Q: The target is a bacterial ScaI family restriction endonuclease, with this sequence: MLTSPYRGYQEHEWSAITRQLIEEFPLSSEVIISTVEAAWEDLYSSSFGDFRLQIGRDIFLPAQAIGVILERLIAVRLAHQNSGWRGSQTKPEKDIVCTFNERYSFEIKTSSSKNSFYGNRSTGYRSDNRLKSRTGYYLIINYKLPKEDDLERKIWKIRFGWIDDEDWIGQNKPTGQQASIGTKKAGLKLVTLKSSQ

The starting nanobody, numbered sequentially, is: EVQLQASGGGFVQPGGSLRLSCAASGSILSLDVVGWFRQAPGKEREFVSAIKINDSGISYYADSVKGRFTISRDNSKNTVYLQMNSLRAEDTATYYCAPLATSYSSGGYNYWGQGTQVTVSS

Computed backbone of the complex, before any changes:
């Protein structure tokens, strides 16, 4: 079980703790940003088949599909260039696994909105024995997707930080709705590494 | 791409000391985190220590080596060092250095290289 870095501290101390977490993380903000941006460019500069079809020119995918591709590209790029990181190999694992210390493994959350992001209520909403903890490091990527009538694309925001399981506010329904984080807690526990207008 | 080469291994008695070097083929500033790993015969490769190159030099240690091993860097020599003190028989392994994070993403694979042998024996 991962121990919260905020345990035993008051809310007014949390921003300082968050800054320390980012400083001690074994990937710098610059490496995180460059990896995300390179994966984003890979996605839109790649071509498919004899017709050289491209996402964002010929193929327009929904946000969930882009998020899955982006997540996988980030994982492969980290693993390709670095010995301490890999993508998930089993369902209980985080999206990015730190092989030398599980505490540094992190989840990736993506959204096609400018600011919103959502987590799982838990793997298909379970009220008891969880498959994996929602506590730990999170990489949050918000982006604008191209459409047939507007080909502009960009990354709005890249955020990184630690979110505890109890920070996720789920809807009180058995159908397993998405969970969210309160705006105040997100501002205290996440650092904006890069944003654009 | 920057390649890393470990050296400085040898034979040493229990309680002795040894300093390993991890030399980069180019500027080490292109690497964000460099790490040391070790592998004894018949065992899985395990993490030993790591250091951030470009920040304040924040260092990470496996519990089994804390207080005995010290990682450091000399960016002007493009080299990371692992000072190993109070060596024990269980520290016997081949030691490897590798990038754990890098700012460059153009093309190359991260490879372990040959490593350097450390043998701690009476």
């Amino acid at each position: 079980m991962l121990t919260s870095p905020y345990r035993g501290y008051q809310e007014h101390e949390w921003s300082a703790i968050t800054r320390q977490l980012i400083e001690e993380f074994p990937l710098s903000s610059e490496v995180i940003i460059s990896t995300v941006e390179a994966a984003w460019e890979d996605l839109y500069s790649s071509s498919f088949g004899d017709f050289r079809l491209q996402i964002g020119r010929d193929i327009f995918l929904p946000a969930q599909a882009i998020g899955v591709i982006l997540e996988r590209l980030i994982a492969v790029r980290l693993a390709h260039q670095n010995s301490g990181w890999r993508g998930s190999q089993t369902k209980p694992e985080k999206d990015i696994v730190c092989t030398f210390n599980e505490r540094y493994s992190f989840e990736i959350k993506t959204s096609s909105s400018k600011n919103s992001f959502y987590g799982n209520r838990s793997t298909g909403y379970r009220s008891d024995n969880r498959l994996k903890s929602r506590t730990g490091y999170y990489l949050i990527i918000n982006y604008k997707l191209p459409k047939e009538d507007d080909l502009e694309r960009k990354i709005w925001k890249i955020r990184f930080g630690w979110i505890d399981d109890e920070d996720w506010i789920g809807q009180n329904k058995p159908t397993g709705q998405q969970a969210s984080i309160g705006t105040k807690k997100a501002g205290l526990k996440l650092v904006t590494l890069k944003s654009s207008q | 791409e920057v390649q890393l080469q470990a050296s400085g291994g040898g034979f040493v008695q229990p309680g002795g000391s040894l300093r390993l070097s991890c030399a980069a083929s180019g500027s080490i500033l292109s690497l964000d985190v460099v790490g040391w790993f070790r592998q004894a015969p018949g065992k899985e490769r395990e993490f030993v220590s790591a250091i951030k190159i470009n920040d304040s030099g924040i260092s990470y240690y496996a519990d089994s080596v804390k207080g005995r091993f010290t990682i450091s860097r000399d960016n002007s020599k493009n080299t990371v060092y692992l000072q190993m003190n109070s060596l024990r028989a269980e520290d016997t392994a081949t030691y490897y250095c590798a990038p754990l994070a890098t700012s460059y993403s153009s093309g190359g694979y991260n490879y372990w290289g040959q490593g350097t042998q450390v043998t701690v024996s009476s």

A: All structures and binding effects here are computed predictions, not measurements.

Q: In the binder's CDR3, T102 rests against the target's Q81 and hydrogen-bonds to N82 through its backbone. What does T102V do?

A: Predicted binding is essentially unchanged, so the starting design remains the template. Valine keeps the backbone bond, while the Q81 contact and one between binder Y60 and target E24 drop out. The threonine hydroxyl appears dispensable.

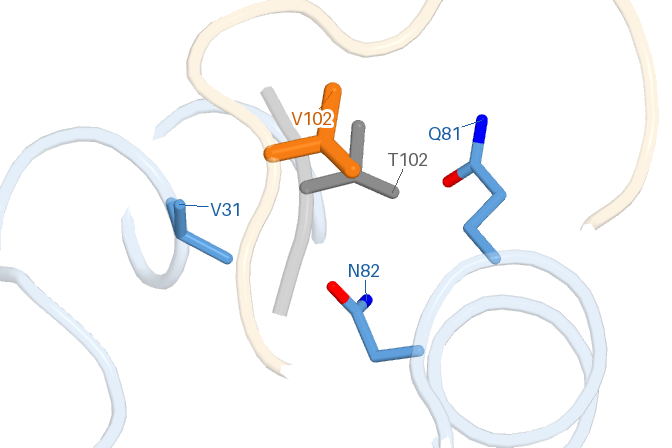
T102V near target V31, Q81 and N82, with the old side chain gray, the new one orange and target residues blue. Throughout, dashed lines are the polar contacts of just the one model drawn; the text counts only contacts that most of the models share.

Q: Binder L100, also in CDR3, lies against target F100 and makes a backbone hydrogen bond to W85. What about L100Y?

A: It ranks far lower, with no reliable bound arrangement predicted. Tyrosine's long, rigid ring may not fit beside the target's aromatic residues.

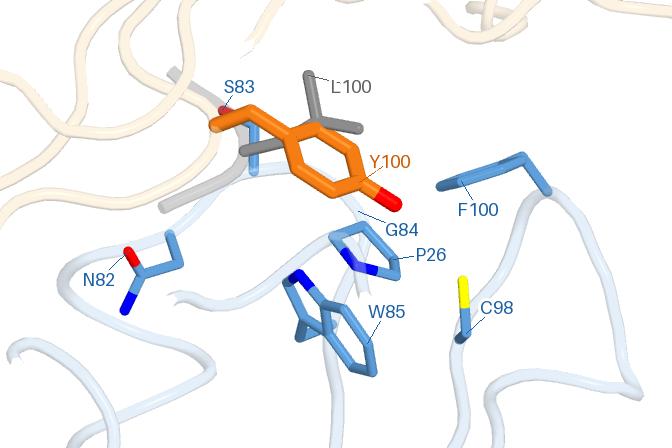
L100Y among target residues including W85 and F100.

Q: D55 in the binder's CDR2 has no stable contact with the target. How does D55E fare?

A: The predicted effect is neutral, and the change is not kept. The longer glutamate only grazes target E23 and S28, and binder N110 loses its packing against target N82.

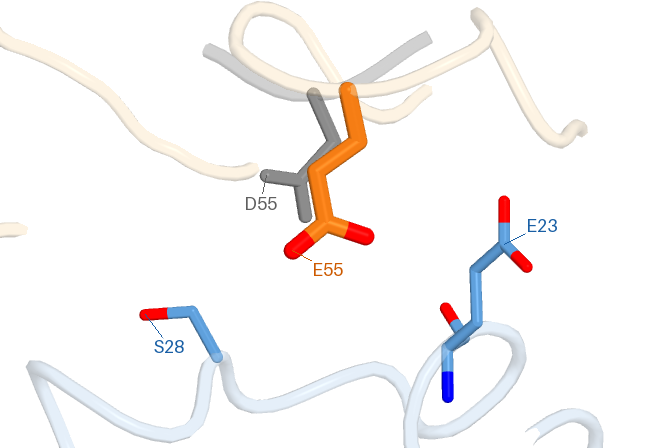
D55E near target E23 and S28.

Q: Binder A101 in CDR3 touches target L27, and its backbone bonds to N82. What happens with A101V?

A: Predicted binding is reduced, and the variant's placement on the target is uncertain. There is probably little room for two extra methyl groups.

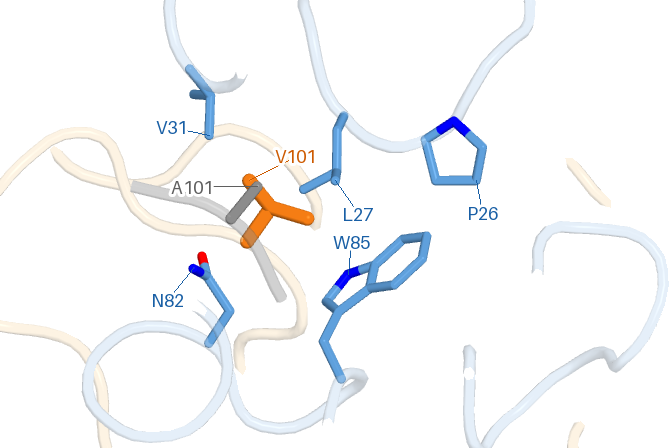
A101V with target residues including L27, V31 and N82.

Q: Back to binder L100, beside target F100 and bonded to W85. And L100I?

A: This comes out far ahead in the prediction and becomes the template. Isoleucine keeps both interactions and adds packing against W85, though binder Y60 loses its packing against target E24. Branching closer to the backbone seems to fit this hydrophobic site better, at the same size as leucine.

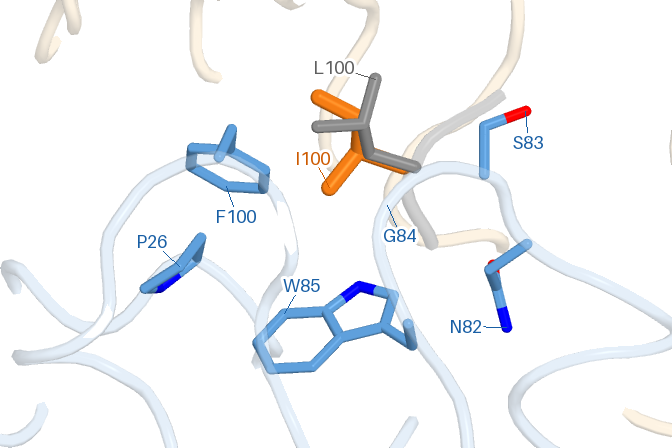
L100I among target residues including W85 and F100.

Q: D32 in the binder's CDR1 hydrogen-bonds to target S28. What does D32R do?

A: The predicted effect is strongly negative, leaving no dependable model of the complex. Arginine is much longer and cannot accept hydrogen bonds as aspartate does, which may explain the loss.

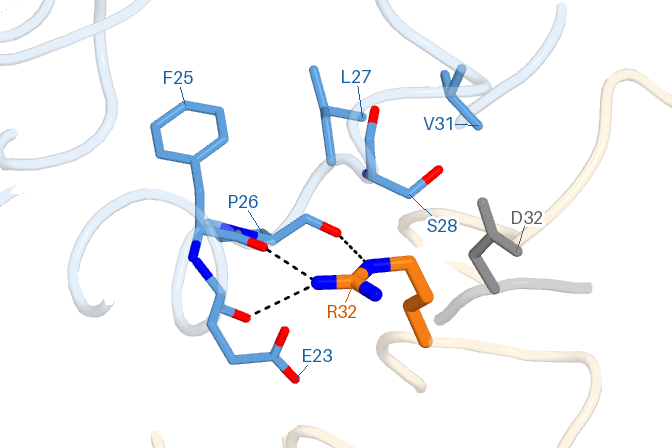
D32R beside target residues including L27, S28 and V31.

Q: Binder Y109 in CDR3 leans on target H80. How does Y109S compare?

A: It ranks lower than the template. Serine makes no lasting target contact, presumably because it is too short to reach the histidine.

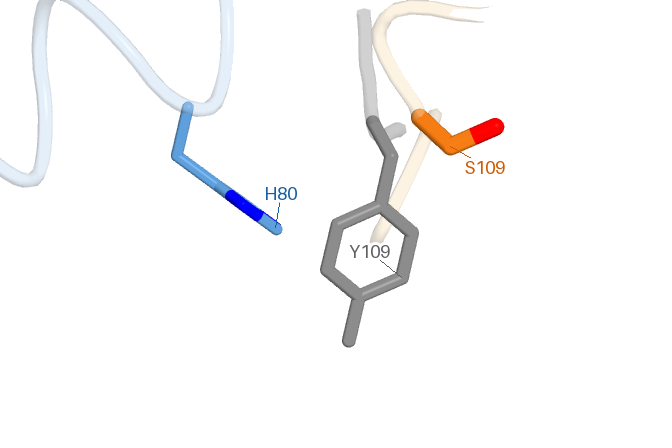
Y109S near target H80.

Q: Binder V33 in CDR1 sits against target P26. What about V33L?

A: Predicted binding is greatly reduced, and no trustworthy pose emerges. Leucine is still hydrophobic, but its extra reach may crowd the proline.

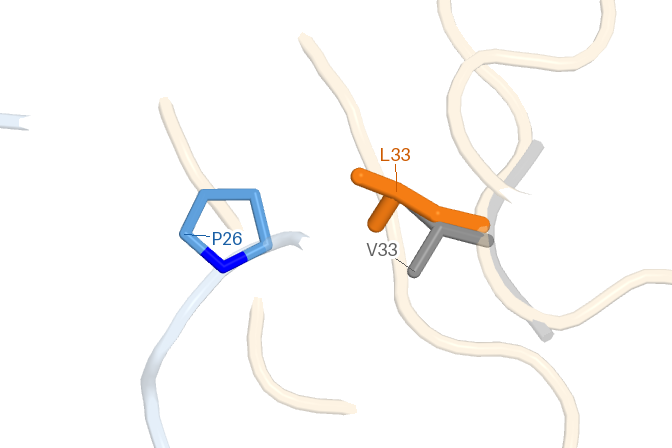
V33L beside target P26.

Q: And V33M, at that same contact with target P26?

A: It too falls far behind in the prediction, without a settled pose. Even a flexible chain does not rescue the fit, suggesting that the site needs valine's compact shape.

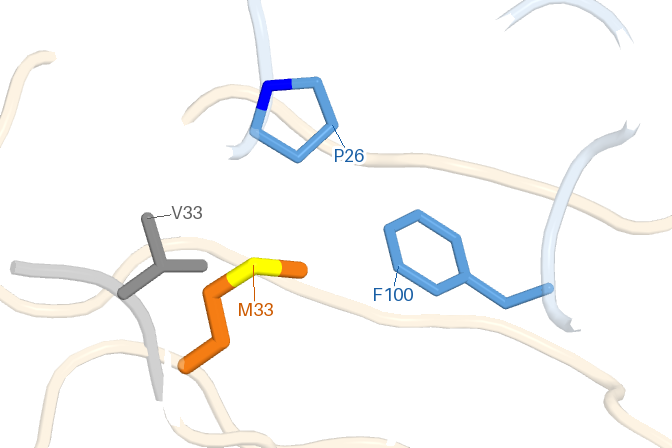
V33M near target P26 and F100.

Q: In the current template, binder T102 makes just its backbone bond to target N82. What does T102K do?

A: Predicted binding is improved, and the template now carries L100I/T102K. Lysine keeps that bond and lies along target Q81, probably helped by its long hydrocarbon stem. No salt bridge appears, so the role of its charge is unclear.

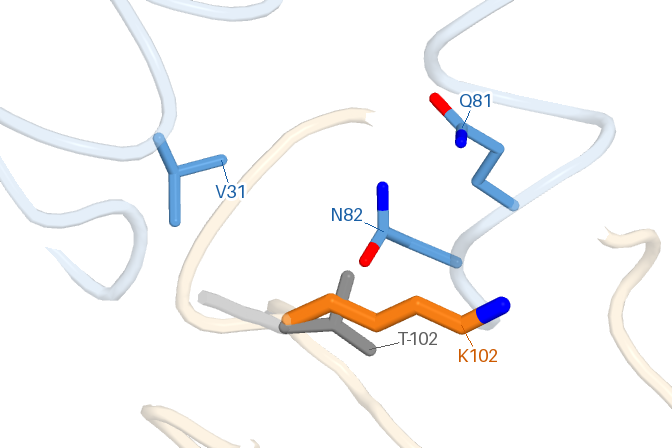
T102K near target V31, Q81 and N82.

Q: Returning to binder Y109, against target H80, how does Y109R fare?

A: It ranks about level, so tyrosine stays. Arginine preserves the H80 contact, while binder N110 loses its packing against target N82. Taken with serine, this suggests that reach matters more than an aromatic ring.

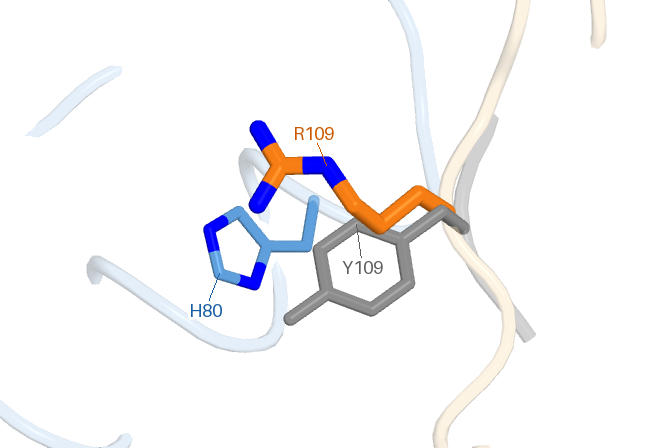
Y109R near target H80.

Q: Binder S103 in CDR3 only brushes target E30 and V31. What happens with S103D?

A: The predicted effect is negative. Aspartate merely skims V31, and binder N110 again loses its packing against target N82. Repulsion from the target's acidic E30 is a plausible cause.

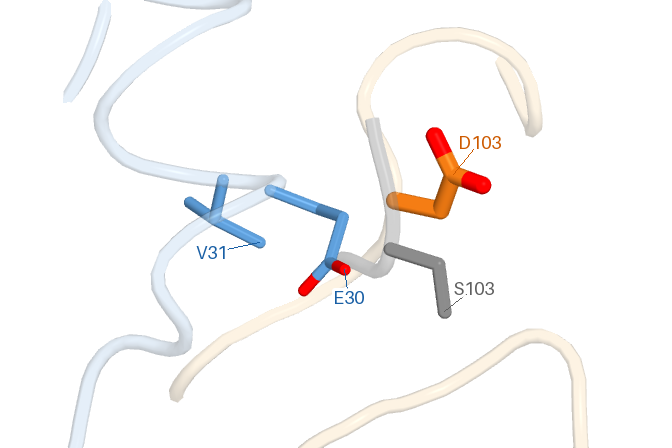
S103D near target E30 and V31.

Q: S56 in the binder's CDR2 hydrogen-bonds to target E23. What about S56Y?

A: It comes out far behind in the prediction. The bond disappears and tyrosine hardly reaches E23, probably because the ring holds its hydroxyl too far out to replace serine's.

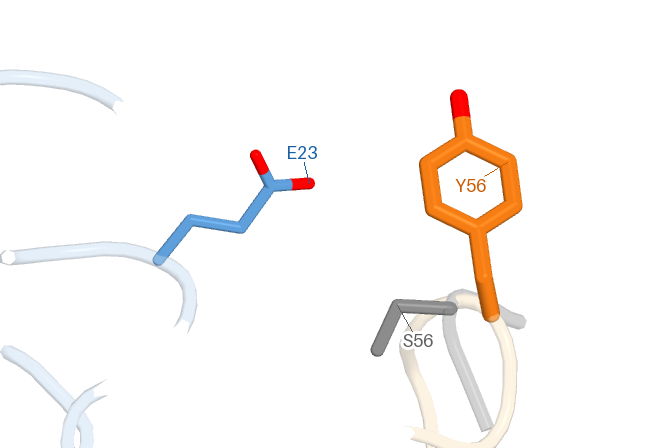
S56Y near target E23.

Q: Binder S103 again, with its faint contact to target E30 and V31. How does S103Y do?

A: It ranks higher and joins the template. Tyrosine settles against both residues on this target helix. Its broad, uncharged ring likely covers surface that serine leaves open.

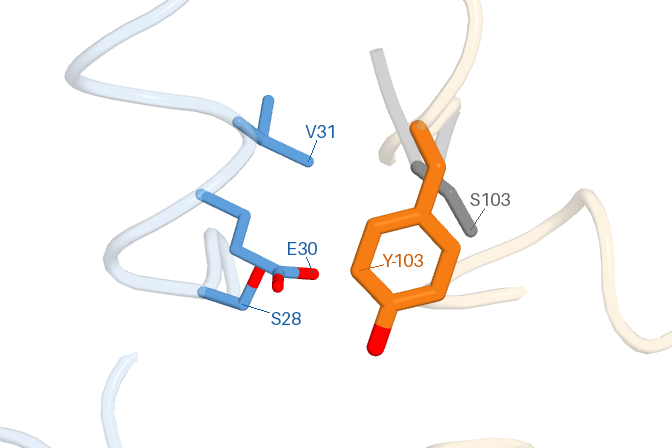
S103Y near target S28, E30 and V31.

Q: Binder A101 now touches target L27 and V31, with its backbone bonded to N82. What does A101K do?

A: Predicted binding is sharply reduced, and the pose is unresolved. As with valine, crowding is the likely problem, here perhaps worsened by placing a charge against hydrophobic residues.

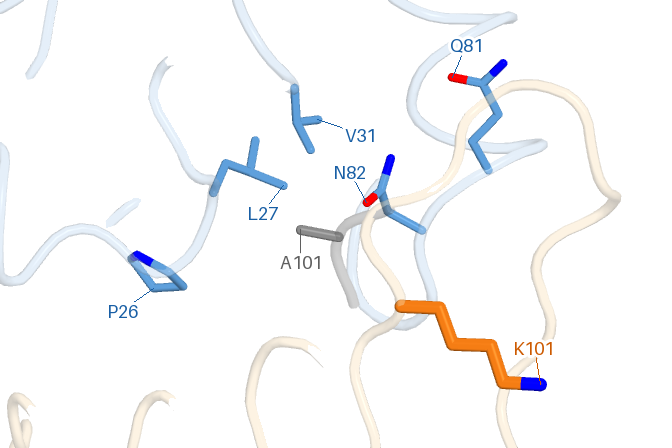
A101K with target residues including L27, V31 and N82.

Q: Which design is best overall?

A: The one carrying L100I/T102K/S103Y, which ranks far above the start and has a confidently predicted interface. Its sequence is: EVQLQASGGGFVQPGGSLRLSCAASGSILSLDVVGWFRQAPGKEREFVSAIKINDSGISYYADSVKGRFTISRDNSKNTVYLQMNSLRAEDTATYYCAPIAKYYSSGGYNYWGQGTQVTVSS

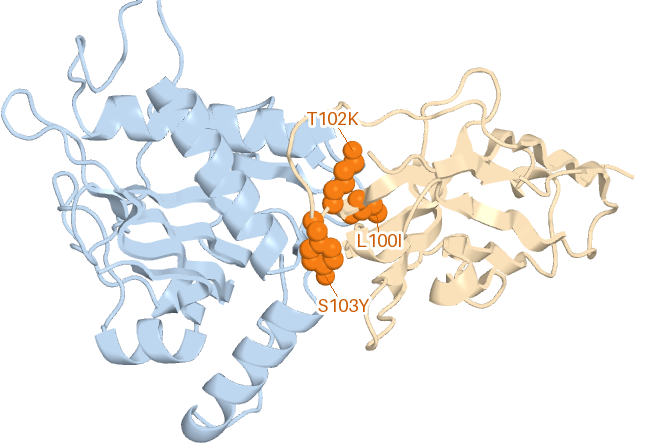
The final complex, with the target pale blue, the binder pale orange and the changed side chains as orange spheres.

Q: What does this target want from a binder?

A: The predictions favor a CDR3 that hydrogen-bonds along the target's H80 to W85 stretch, largely through the backbone at binder positions 99 to 102 and 110. They favor isoleucine at binder 100 against target W85 and F100, a small alanine at 101 against L27 and V31, and tyrosine at 103 over E30 and V31. Lysine is preferred at binder 102, although its Q81 contact does not persist in the final model. Binder 109 needs enough length to reach target H80, as tyrosine and arginine have.

Along target E23 to S28, they favor short binder residues: D32 bonding to S28, V33 against P26 and S56 bonding to E23. Binder K52 and Y60 also bond to the target's backbone here, and F47 touches target F100, but these positions are untested.

The predictions argue against larger side chains at binder 32, 33, 56 and 101, tyrosine at 100, a short residue at 109, and an acidic one at 103.